Editing an antibody Fv against an RNA polymerase alpha C-terminal domain-containing protein

The starting design was an antibody Fv modelled against a bacterial RNA polymerase alpha subunit C-terminal domain-containing protein. All structures and effects on binding described here were computed predictions, and none was measured at the bench.

Target sequence: MNSAKEHILSGSSFKTVISPGIRKALVEFWGSEKIVEQPEILADLGPDSISRINRIGRKSLQQIALALDSFGYIDSSHLWLLKRNNGKN

Starting design: VH: EVQLVESGGGLVQPGGSLRLSCAASGFTYSVPKTHWVRKAPGKGLEWVARITHHRGKTRYADSVKGRFTISADTSKNTAYLQMNSLRAEDTAVYYCSRDDVFNGPALLYWGQGTLVTVSS VL: DIQMTQSPSSLSASVGDRVTITCRASQDIYDALAWYQEKPGKAPKLLIYSADNLESGVPSRFSGSRSGTDFTLTISSLQPEDFATYYCQQDFTSVYTFGQGTKVEIK

Folding the sequences together gives this model.
């Protein structure tokens, strides 16, 4: 039944792929689990806003971008991360 | 043990159609993107198409736009490449490939390929 | 529409030689470049990702480097099993492109 398994519960979603530490930081910032259940929120906030979240460093931001890319919420993790360049790095 | 297995290759006349399949097994996390890459005789690798499994977003090389359609069935852990209006220059070994969510968008996993021959 | 220009198209070298293959992107792609090895009758194999990261299980004689839009794959001491064709590939955009390939022939 569940090897290739239940596509809804395949164990692969944005929420399940990001590390527990990243998930905790995002939920603390947002005030609810919706930020990881509806990752469109993160895609729309953009990398500048997300980079300012407590306990979200450069590595965590890259992992968020890659997950957003992999699940189709953004077109390219590389291009999305460049939106941090608002005149400085 | 991670495995990608292509099938559906064969001989087809110009203007014909063929559907390739890419069956995946052994992944502990669903890898949400599948790519098709081809190698024509005497030529290099050419990226063809990609799909994100969860949102169904597709991208195509200009050489195949309008003729090829990539799709996926996540319940079967299988991706497909529908090839229509085939031309002699589409003759190639077709590989499916998947990236790794954790290590970036590079093409880490590859099948052994399936041969498509477009000939009169 | 990012073009990847690879050179040389082929080379011959002896076992033990240092081999260098270059790849140039038509625009800035930052570190979004991968290198692949292809042997006859086998699927391509990822060697290097993100310009200079060695994939797990790939021998340490392989390395990658970047200078601007110029990328280099180096084999520090060529082995008989390194006879193959090598490709660079950009993954900066969602439309991937490969270089033309470099065939490495042993002596």
């Amino acid at each position: 039944m569940n090897s290739a398994k239940e596509h809804i519960l395949s164990g692969s979603s944005f929420k399940t792929v990001i590390s527990p530490g990243i998930r905790k930081a995002l939920v603390e910032f947002w005030g609810s689990e919706k930020i990881v259940e509806q990752p469109e929120i993160l895609a729309d906030l953009g990398p500048d806003s997300i980079s300012r979240i407590n306990r979200i460093g450069r590595k965590s931001l890259q992992q968020i971008a890659l997950a957003l890319d992999s699940f189709g919420y953004i077109d390219s993790s590389h291009l999305w991360l460049l939106k941090r360049n608002n005149g400085k790095n | 043990e991670v495995q990608l297995v292509e099938s559906g290759g064969g001989l087809v006349q110009p203007g014909g159609s063929l559907r390739l399949s890419c069956a995946a097994s052994g992944f502990t996390y669903s890898v949400p993107k599948t790519h098709w890459v081809r190698k024509a005789p005497g030529k290099g690798l050419e990226w063809v198409a990609r799909i994100t499994h969860h949102r169904g977003k597709t991208r195509y090389a200009d050489s195949v736009k309008g003729r090829f359609t990539i799709s996926a069935d996540t319940s079967k852990n299988t991706a497909y490449l529908q090839m229509n209006s085939l031309r002699a220059e589409d003759t190639a070994v077709y590989y499916c490939s998947r990236d790794d969510v954790f290590n970036g968008p590079a093409l880490l996993y590859w099948g052994q390929g399936t041969l498509v021959t477009v000939s009169s | 529409d990012i073009q990847m220009t690879q050179s040389p198209s082929s080379l011959s070298a002896s076992v033990g030689d240092r081999v260098t293959i270059t790849c140039r992107a038509s625009q800035d792609i930052y570190d979004a470049l991968a290198w692949y090895q292809e042997k006859p009758g086998k699927a391509p194999k990822l060697l290097i990702y993100s310009a200079d990261n060695l994939e797990s299980g790939v021998p340490s004689r392989f390395s990658g480097s970047r200078s601007g839009t110029d990328f280099t794959l180096t084999i520090s001491s060529l082995q008989p099993e390194d006879f193959a064709t090598y490709y660079c590939q950009q993954d900066f955009t969602s439309v991937y492109t490969f270089g033309q390939g470099t065939k490495v022939e042993i002596k």

Residues are numbered sequentially along each chain. Binder residues carry the prefix VH or VL, and those without a prefix belong to the target.

The Fv sat mainly across the target stretch from D69 to L82. In CDR-H2, VH T52, VH H54, VH R55 and VH K57 gathered around F71, G72 and Y73. Salt bridges joined VH R55 to E40, VH K33 to D69, and both VH R50 and VH R59 to D75. VH P32 rested on S70, and VH V101 on V17 and S70. VL Y30, VL A32 and VL F92 covered the helical patch of H78, L79 and L82, while VL S94 hydrogen-bonded to D75.

Design 1 combined VH P32G, VH R55G and VL Y30N, and it ranked about the same as the start. VH G55 gave up the arginine's salt bridge to E40 and its contacts along F71 to Y73, and VL N30 only grazed L82. Meanwhile VH G32 formed a backbone hydrogen bond with S70, and VH F27 reached L9. Gains and losses may have cancelled. The start remained the parent sequence, meaning the best design so far and the base for new edits.

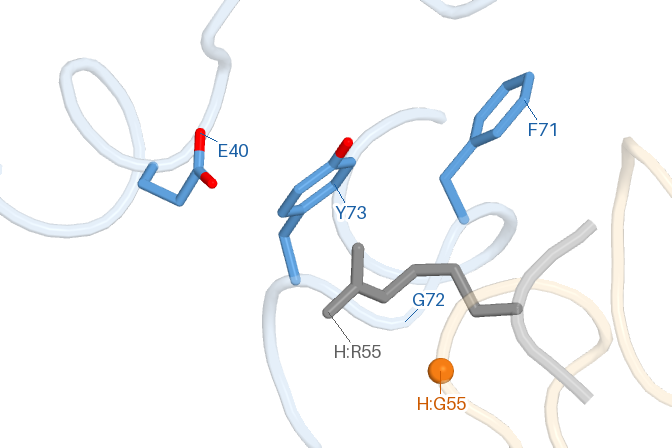
VH R55G near E40, F71, G72 and Y73, with the old side chain in gray, the new residue in orange and target residues in blue. Dashes in these pictures mark polar contacts in a single prediction; only those that persist from model to model count as bonds in the text.

Design 2, with VH Y29L and VL A32P, ranked worse. VH Y29 had brushed G11 and S12, and VL A32 had rested against H78. The variant could not be placed reliably on the target, so its contacts offered no explanation. Both edits were dropped.

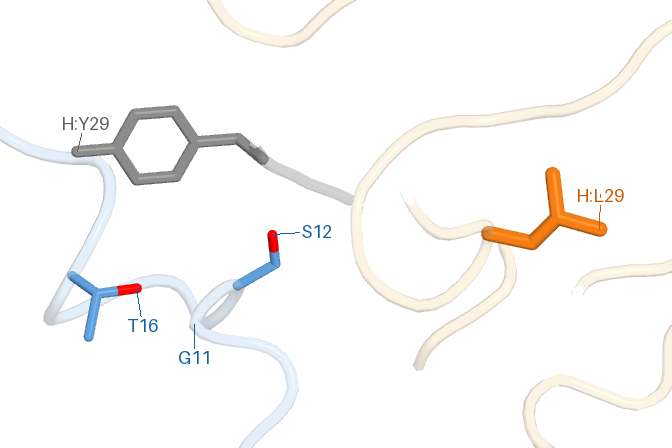
VH Y29L near G11, S12 and T16, with the variant overlaid on the earlier design's pose.

Design 3 carried VH T52V, VH V101I and VH P105K and ranked better. VH V52, with a methyl in place of threonine's hydroxyl, kept G72 and added F71, plausibly a better match for that nonpolar ring. VH I101 lay on V17 and S70 as the valine had. VH K105 made no lasting contact where the proline had skimmed L66 and H78. No edit could be credited separately, and all three entered the parent sequence.

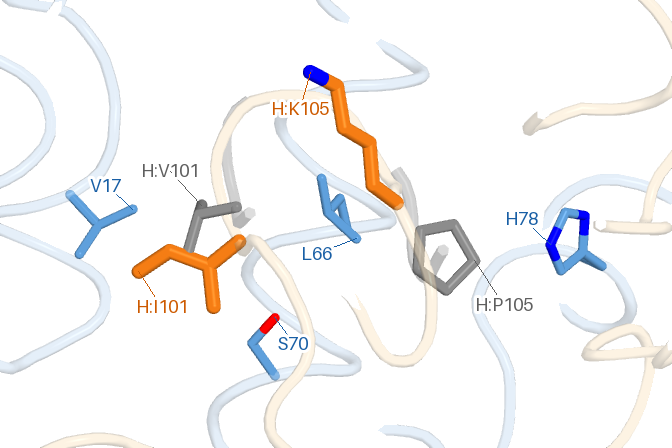
VH V101I and VH P105K, shown with V17, L66, S70 and H78.

VH P32F and VL D91L made up design 4, which ranked better than the parent sequence. VH P32 had touched S70 and F71, whereas the larger phenylalanine lay against I8 and F71. Nearby, VH F102 gained I8 and A67, and VH I101 traded V17 for D69. VL L91, like the aspartate, only brushed H78. Fuller cover of a hydrophobic patch was a likely reason, although removing the VL charge could also have contributed. Both edits were carried forward.

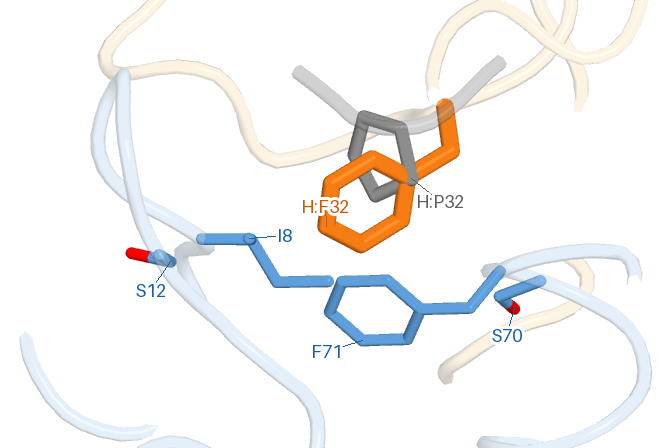
VH P32F, shown with I8, S12, S70 and F71.

Design 5 paired VH S30P with VH F32N and ranked far worse. VH P30 settled on S12, where the serine had only grazed I8. VH N32 kept F71 but lost I8. VH K33 moved against S70, and the backbone hydrogen bond from VH F102 to S70 disappeared. The pair seemed to disturb how CDR-H1 and CDR-H3 shared this surface, and it was discarded.

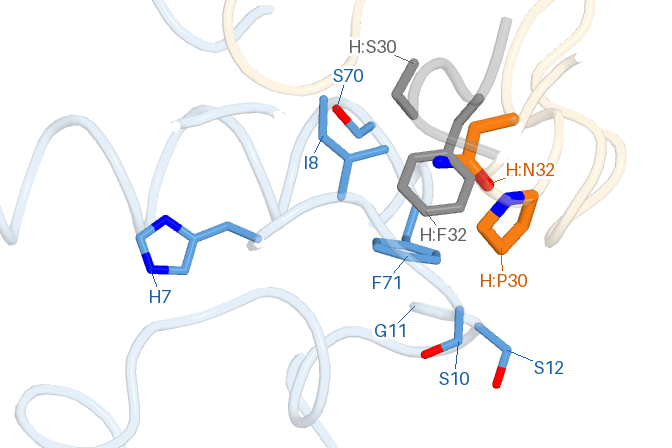
VH F32N and VH S30P, with target residues including I8, S12, S70 and F71.

Design 6 contained VH F32N alone and ranked worse. The I8 contact and the VH F102 hydrogen bond were again lost, and VH K33 again met S70. The asparagine was therefore enough to cause those changes, probably because a small polar amide could not fill the space between I8 and F71 as a ring did. The parent sequence kept VH F32.

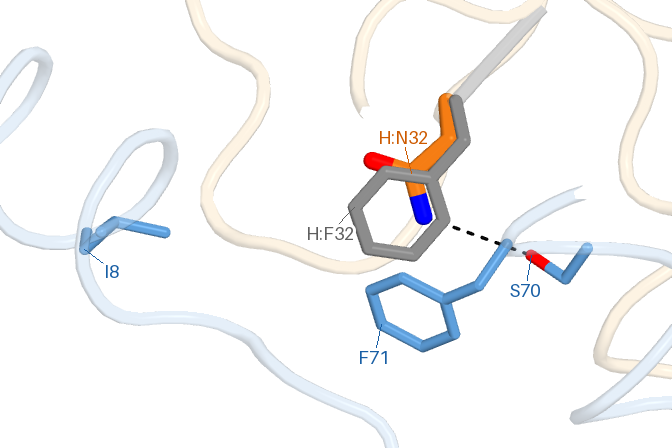
VH F32N beside I8, S70 and F71.

With VH F32N and VH H54E, design 7 ranked worse. Neither new residue held a steady contact, so the phenylalanine's packing was gone, along with the histidine's packing on F71 and Y73 and its hydrogen bond to Y73. Glutamate may have been a poor partner for these rings, but VH F32N alone had produced a similar decline. Neither edit was kept.

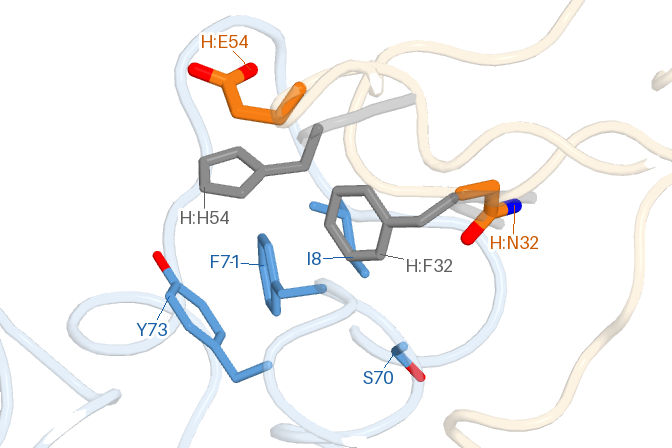
VH F32N and VH H54E, shown with I8, S70, F71 and Y73.

Design 8 introduced VH V31I, VH N103L and the reversion VL L91D, and it ranked worse. VH position 31 stayed clear of the target, VH L103 lost a faint contact with E6, and VL D91 hydrogen-bonded to H78. The whole pose shifted. VH S30 gained a hydrogen bond to S12, but VH H54 lost its bond to Y73, VH R55 its salt bridge to E40, and VH I101 its contact with D69. The new bonds apparently did not repay those losses, and the edits were set aside.

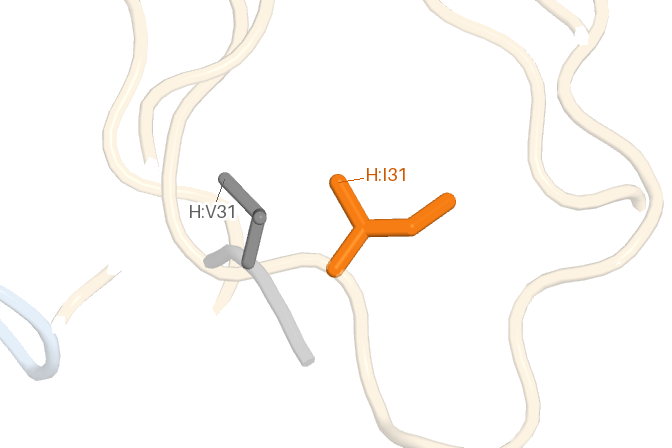
VH V31I, with the old binder overlaid on the new pose and no target residue near enough to draw.

VH T28Y and VL Y30K left design 9 ranked about level with the parent sequence. VH Y28 spread over K5, E6 and L9, where the threonine had only skirted L9 and S10. VL K30 still lay on L82, presumably through the aliphatic part of its side chain. The added contact at the rim brought no clear predicted benefit, and the parent sequence stood.

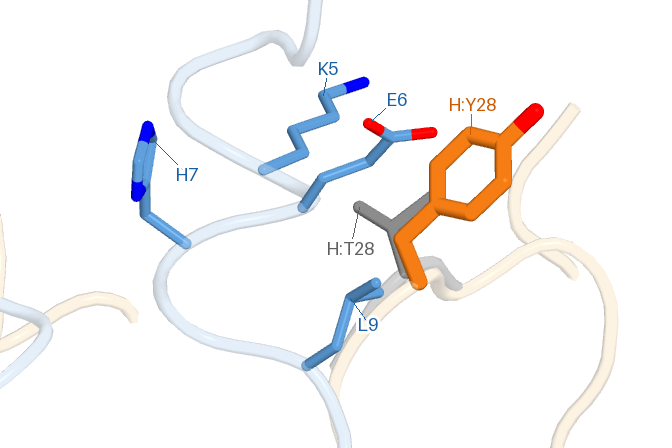
VH T28Y beside K5, E6, H7 and L9.

Design 10 made the single edit VL D31E, and its rank was essentially unchanged. Both acids only brushed H78, so the extra methylene seemed to find nothing new. VH Y29 lost contact with L9 at no evident cost. The edit was not retained.

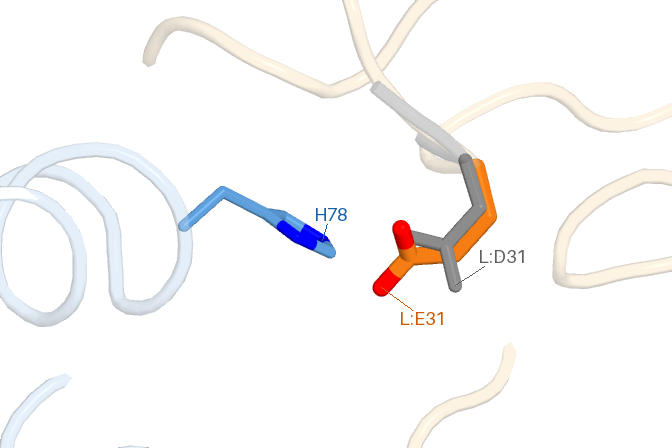
VL D31E beside H78.

Design 11, VH R50H, ranked about the same as the parent sequence. By this stage the arginine only just reached D75, and the shorter histidine had no stable contact. VH S30 gained a hydrogen bond to S12 and VH K33 packed against D69, while VH Y29 left L9, VH F102 left I8, and VH H54 lost its bond to Y73. The arginine appeared dispensable here, but it stayed, since replacing it gained nothing.

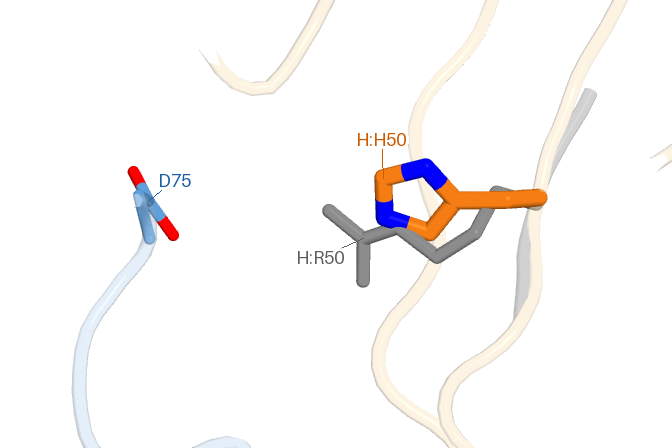
VH R50H, shown with D75.

Design 12 brought together VH S30P, VH F102Y and VL S94N and ranked far worse. VH F102 had lain against I8, V17, A67 and S70, with a backbone hydrogen bond to S70. In a shifted pose, the tyrosine retained only I8. VL N94 lost the serine's hydrogen bond to D75, and VH P30 merely skimmed S12 and F71. A hydroxyl may have fitted badly in the largely nonpolar site of VH F102, though the loss at D75 could also have mattered. The design was dropped.

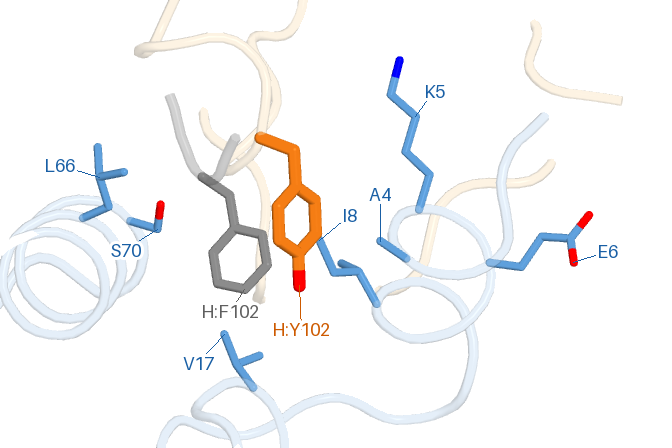
VH F102Y, with target residues including I8, V17, L66 and S70.

The edits in design 13 were VH H54Y, VH R55Y and VH F102R, and it ranked far worse. The tyrosines kept some packing along F71 to Y73, but the hydrogen bonds to Y73 and G72 and the salt bridge to E40 vanished. VH R102 found no steady partner, consistent with a charge avoiding a hydrophobic site. The pose moved, bringing VH I101 and VH K105 onto L66 and taking VH V52 off G72. Design 1 had tolerated losing VH R55, which cast some suspicion on the other two edits. None was kept.

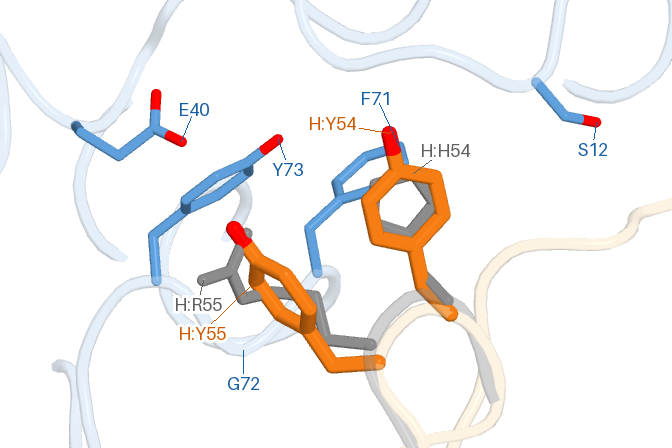
VH R55Y and VH H54Y, shown with S12, E40, F71, G72 and Y73.

Design 14, carrying VH R50K and VH G104V, ranked far worse. VH K50 grazed D75 much as the arginine had, and VH V104 lost the glycine's light touch on L66. VH H54 also lost its bond to Y73, and VH I101 left D69. These modest changes did not explain so large a fall. Because VH position 50 had tolerated histidine, one inference was that CDR-H3 needed glycine's small size or backbone freedom. The parent sequence was unchanged.

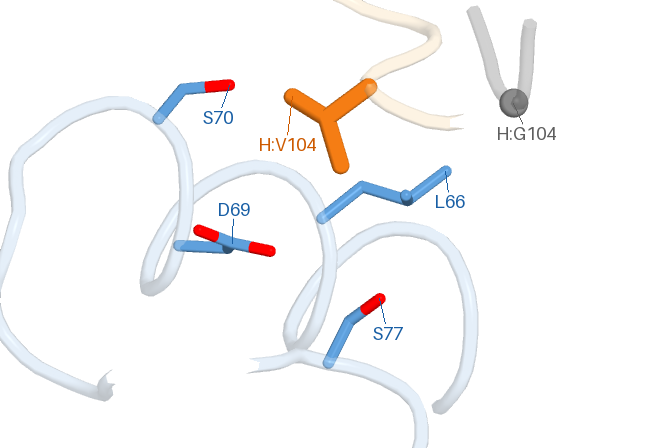
VH G104V near L66, D69, S70 and S77, with the old binder overlaid on the new pose.

VH F32N, VH H54E and VH N103L together gave design 15, which ranked far worse. VH N32 and VH E54 each touched only F71, giving up I8 and Y73 respectively, and the VH F102 hydrogen bond to S70 broke. VH L103 lay on K5, where the asparagine had brushed E6. The fall exceeded that of design 7, suggesting that the leucine was a burden in this background, though the contacts did not show why. The edits were discarded.

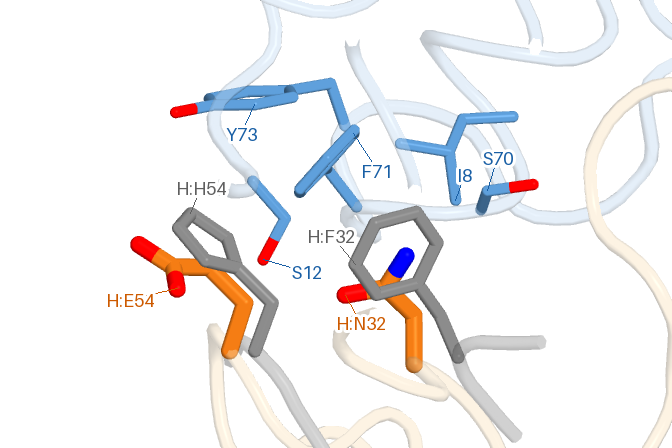
VH H54E and VH F32N, shown with I8, S12, S70, F71 and Y73.

Design 16 contained VH S30P alone and ranked better. The proline rested on S12 in place of the serine's slight contact with I8, while VH Y29 left L9. Its ring may have added packing and steadied CDR-H1. The benefit depended on context, since the same edit had deepened the decline with VH F32N in design 5 and had not rescued design 12. VH S30P joined the parent sequence.

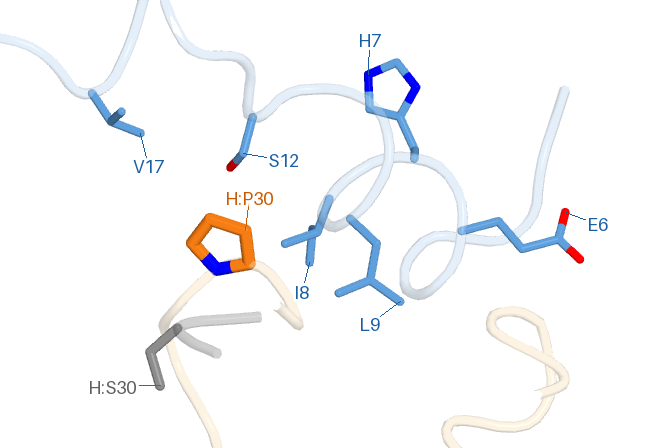
VH S30P, shown with E6, H7, I8, L9, S12 and V17.

Design 16 was the best overall. It ranked far better than the start and had a confidently predicted interface. It carried VH S30P, VH P32F, VH T52V, VH V101I, VH P105K and VL D91L.

Final design: VH: EVQLVESGGGLVQPGGSLRLSCAASGFTYPVFKTHWVRKAPGKGLEWVARIVHHRGKTRYADSVKGRFTISADTSKNTAYLQMNSLRAEDTAVYYCSRDDIFNGKALLYWGQGTLVTVSS VL: DIQMTQSPSSLSASVGDRVTITCRASQDIYDALAWYQEKPGKAPKLLIYSADNLESGVPSRFSGSRSGTDFTLTISSLQPEDFATYYCQQLFTSVYTFGQGTKVEIK

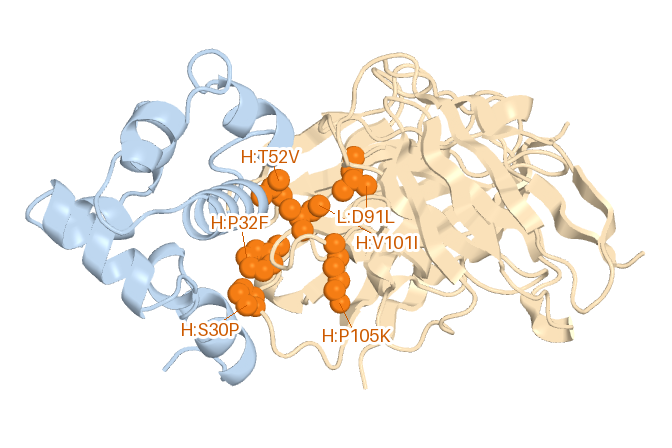
The whole final complex, with the target in pale blue, the binder in pale orange and side chains that differ from the start as orange spheres.

For this target, the predictions favored nonpolar cover around S70 and F71. In the final model, VH F32 lay on both residues, VH F102 lay on V17, A67 and S70, and VH V52 lay on F71 and G72. Single edits supported phenylalanine over asparagine at VH 32 and, with that ring present, proline over serine at VH 30. The other preferences rested on grouped edits or on contacts alone.

Around that core, the favored model set basic side chains against the target's acids: VH K33 at D69, VH R55 at E40, and VH R50 and VH R59 at D75. VH H54 and VL S94 supplied hydrogen bonds to Y73 and D75, and the ring of VL F92 covered H78, L79 and L82. Not every contact looked essential, as designs altering VH R50, VH R55 or VL Y30 could hold their rank.

The predictions disfavored a small polar amide at VH 32. They also disfavored combinations that put a hydroxyl or charge at VH 102, leucine at VH 103, valine at VH 104, or glutamate or tyrosine at VH 54. Overall, they favored keeping both VH phenylalanines seated and CDR-H3 hydrogen-bonded to S70 over adding contacts at the rim.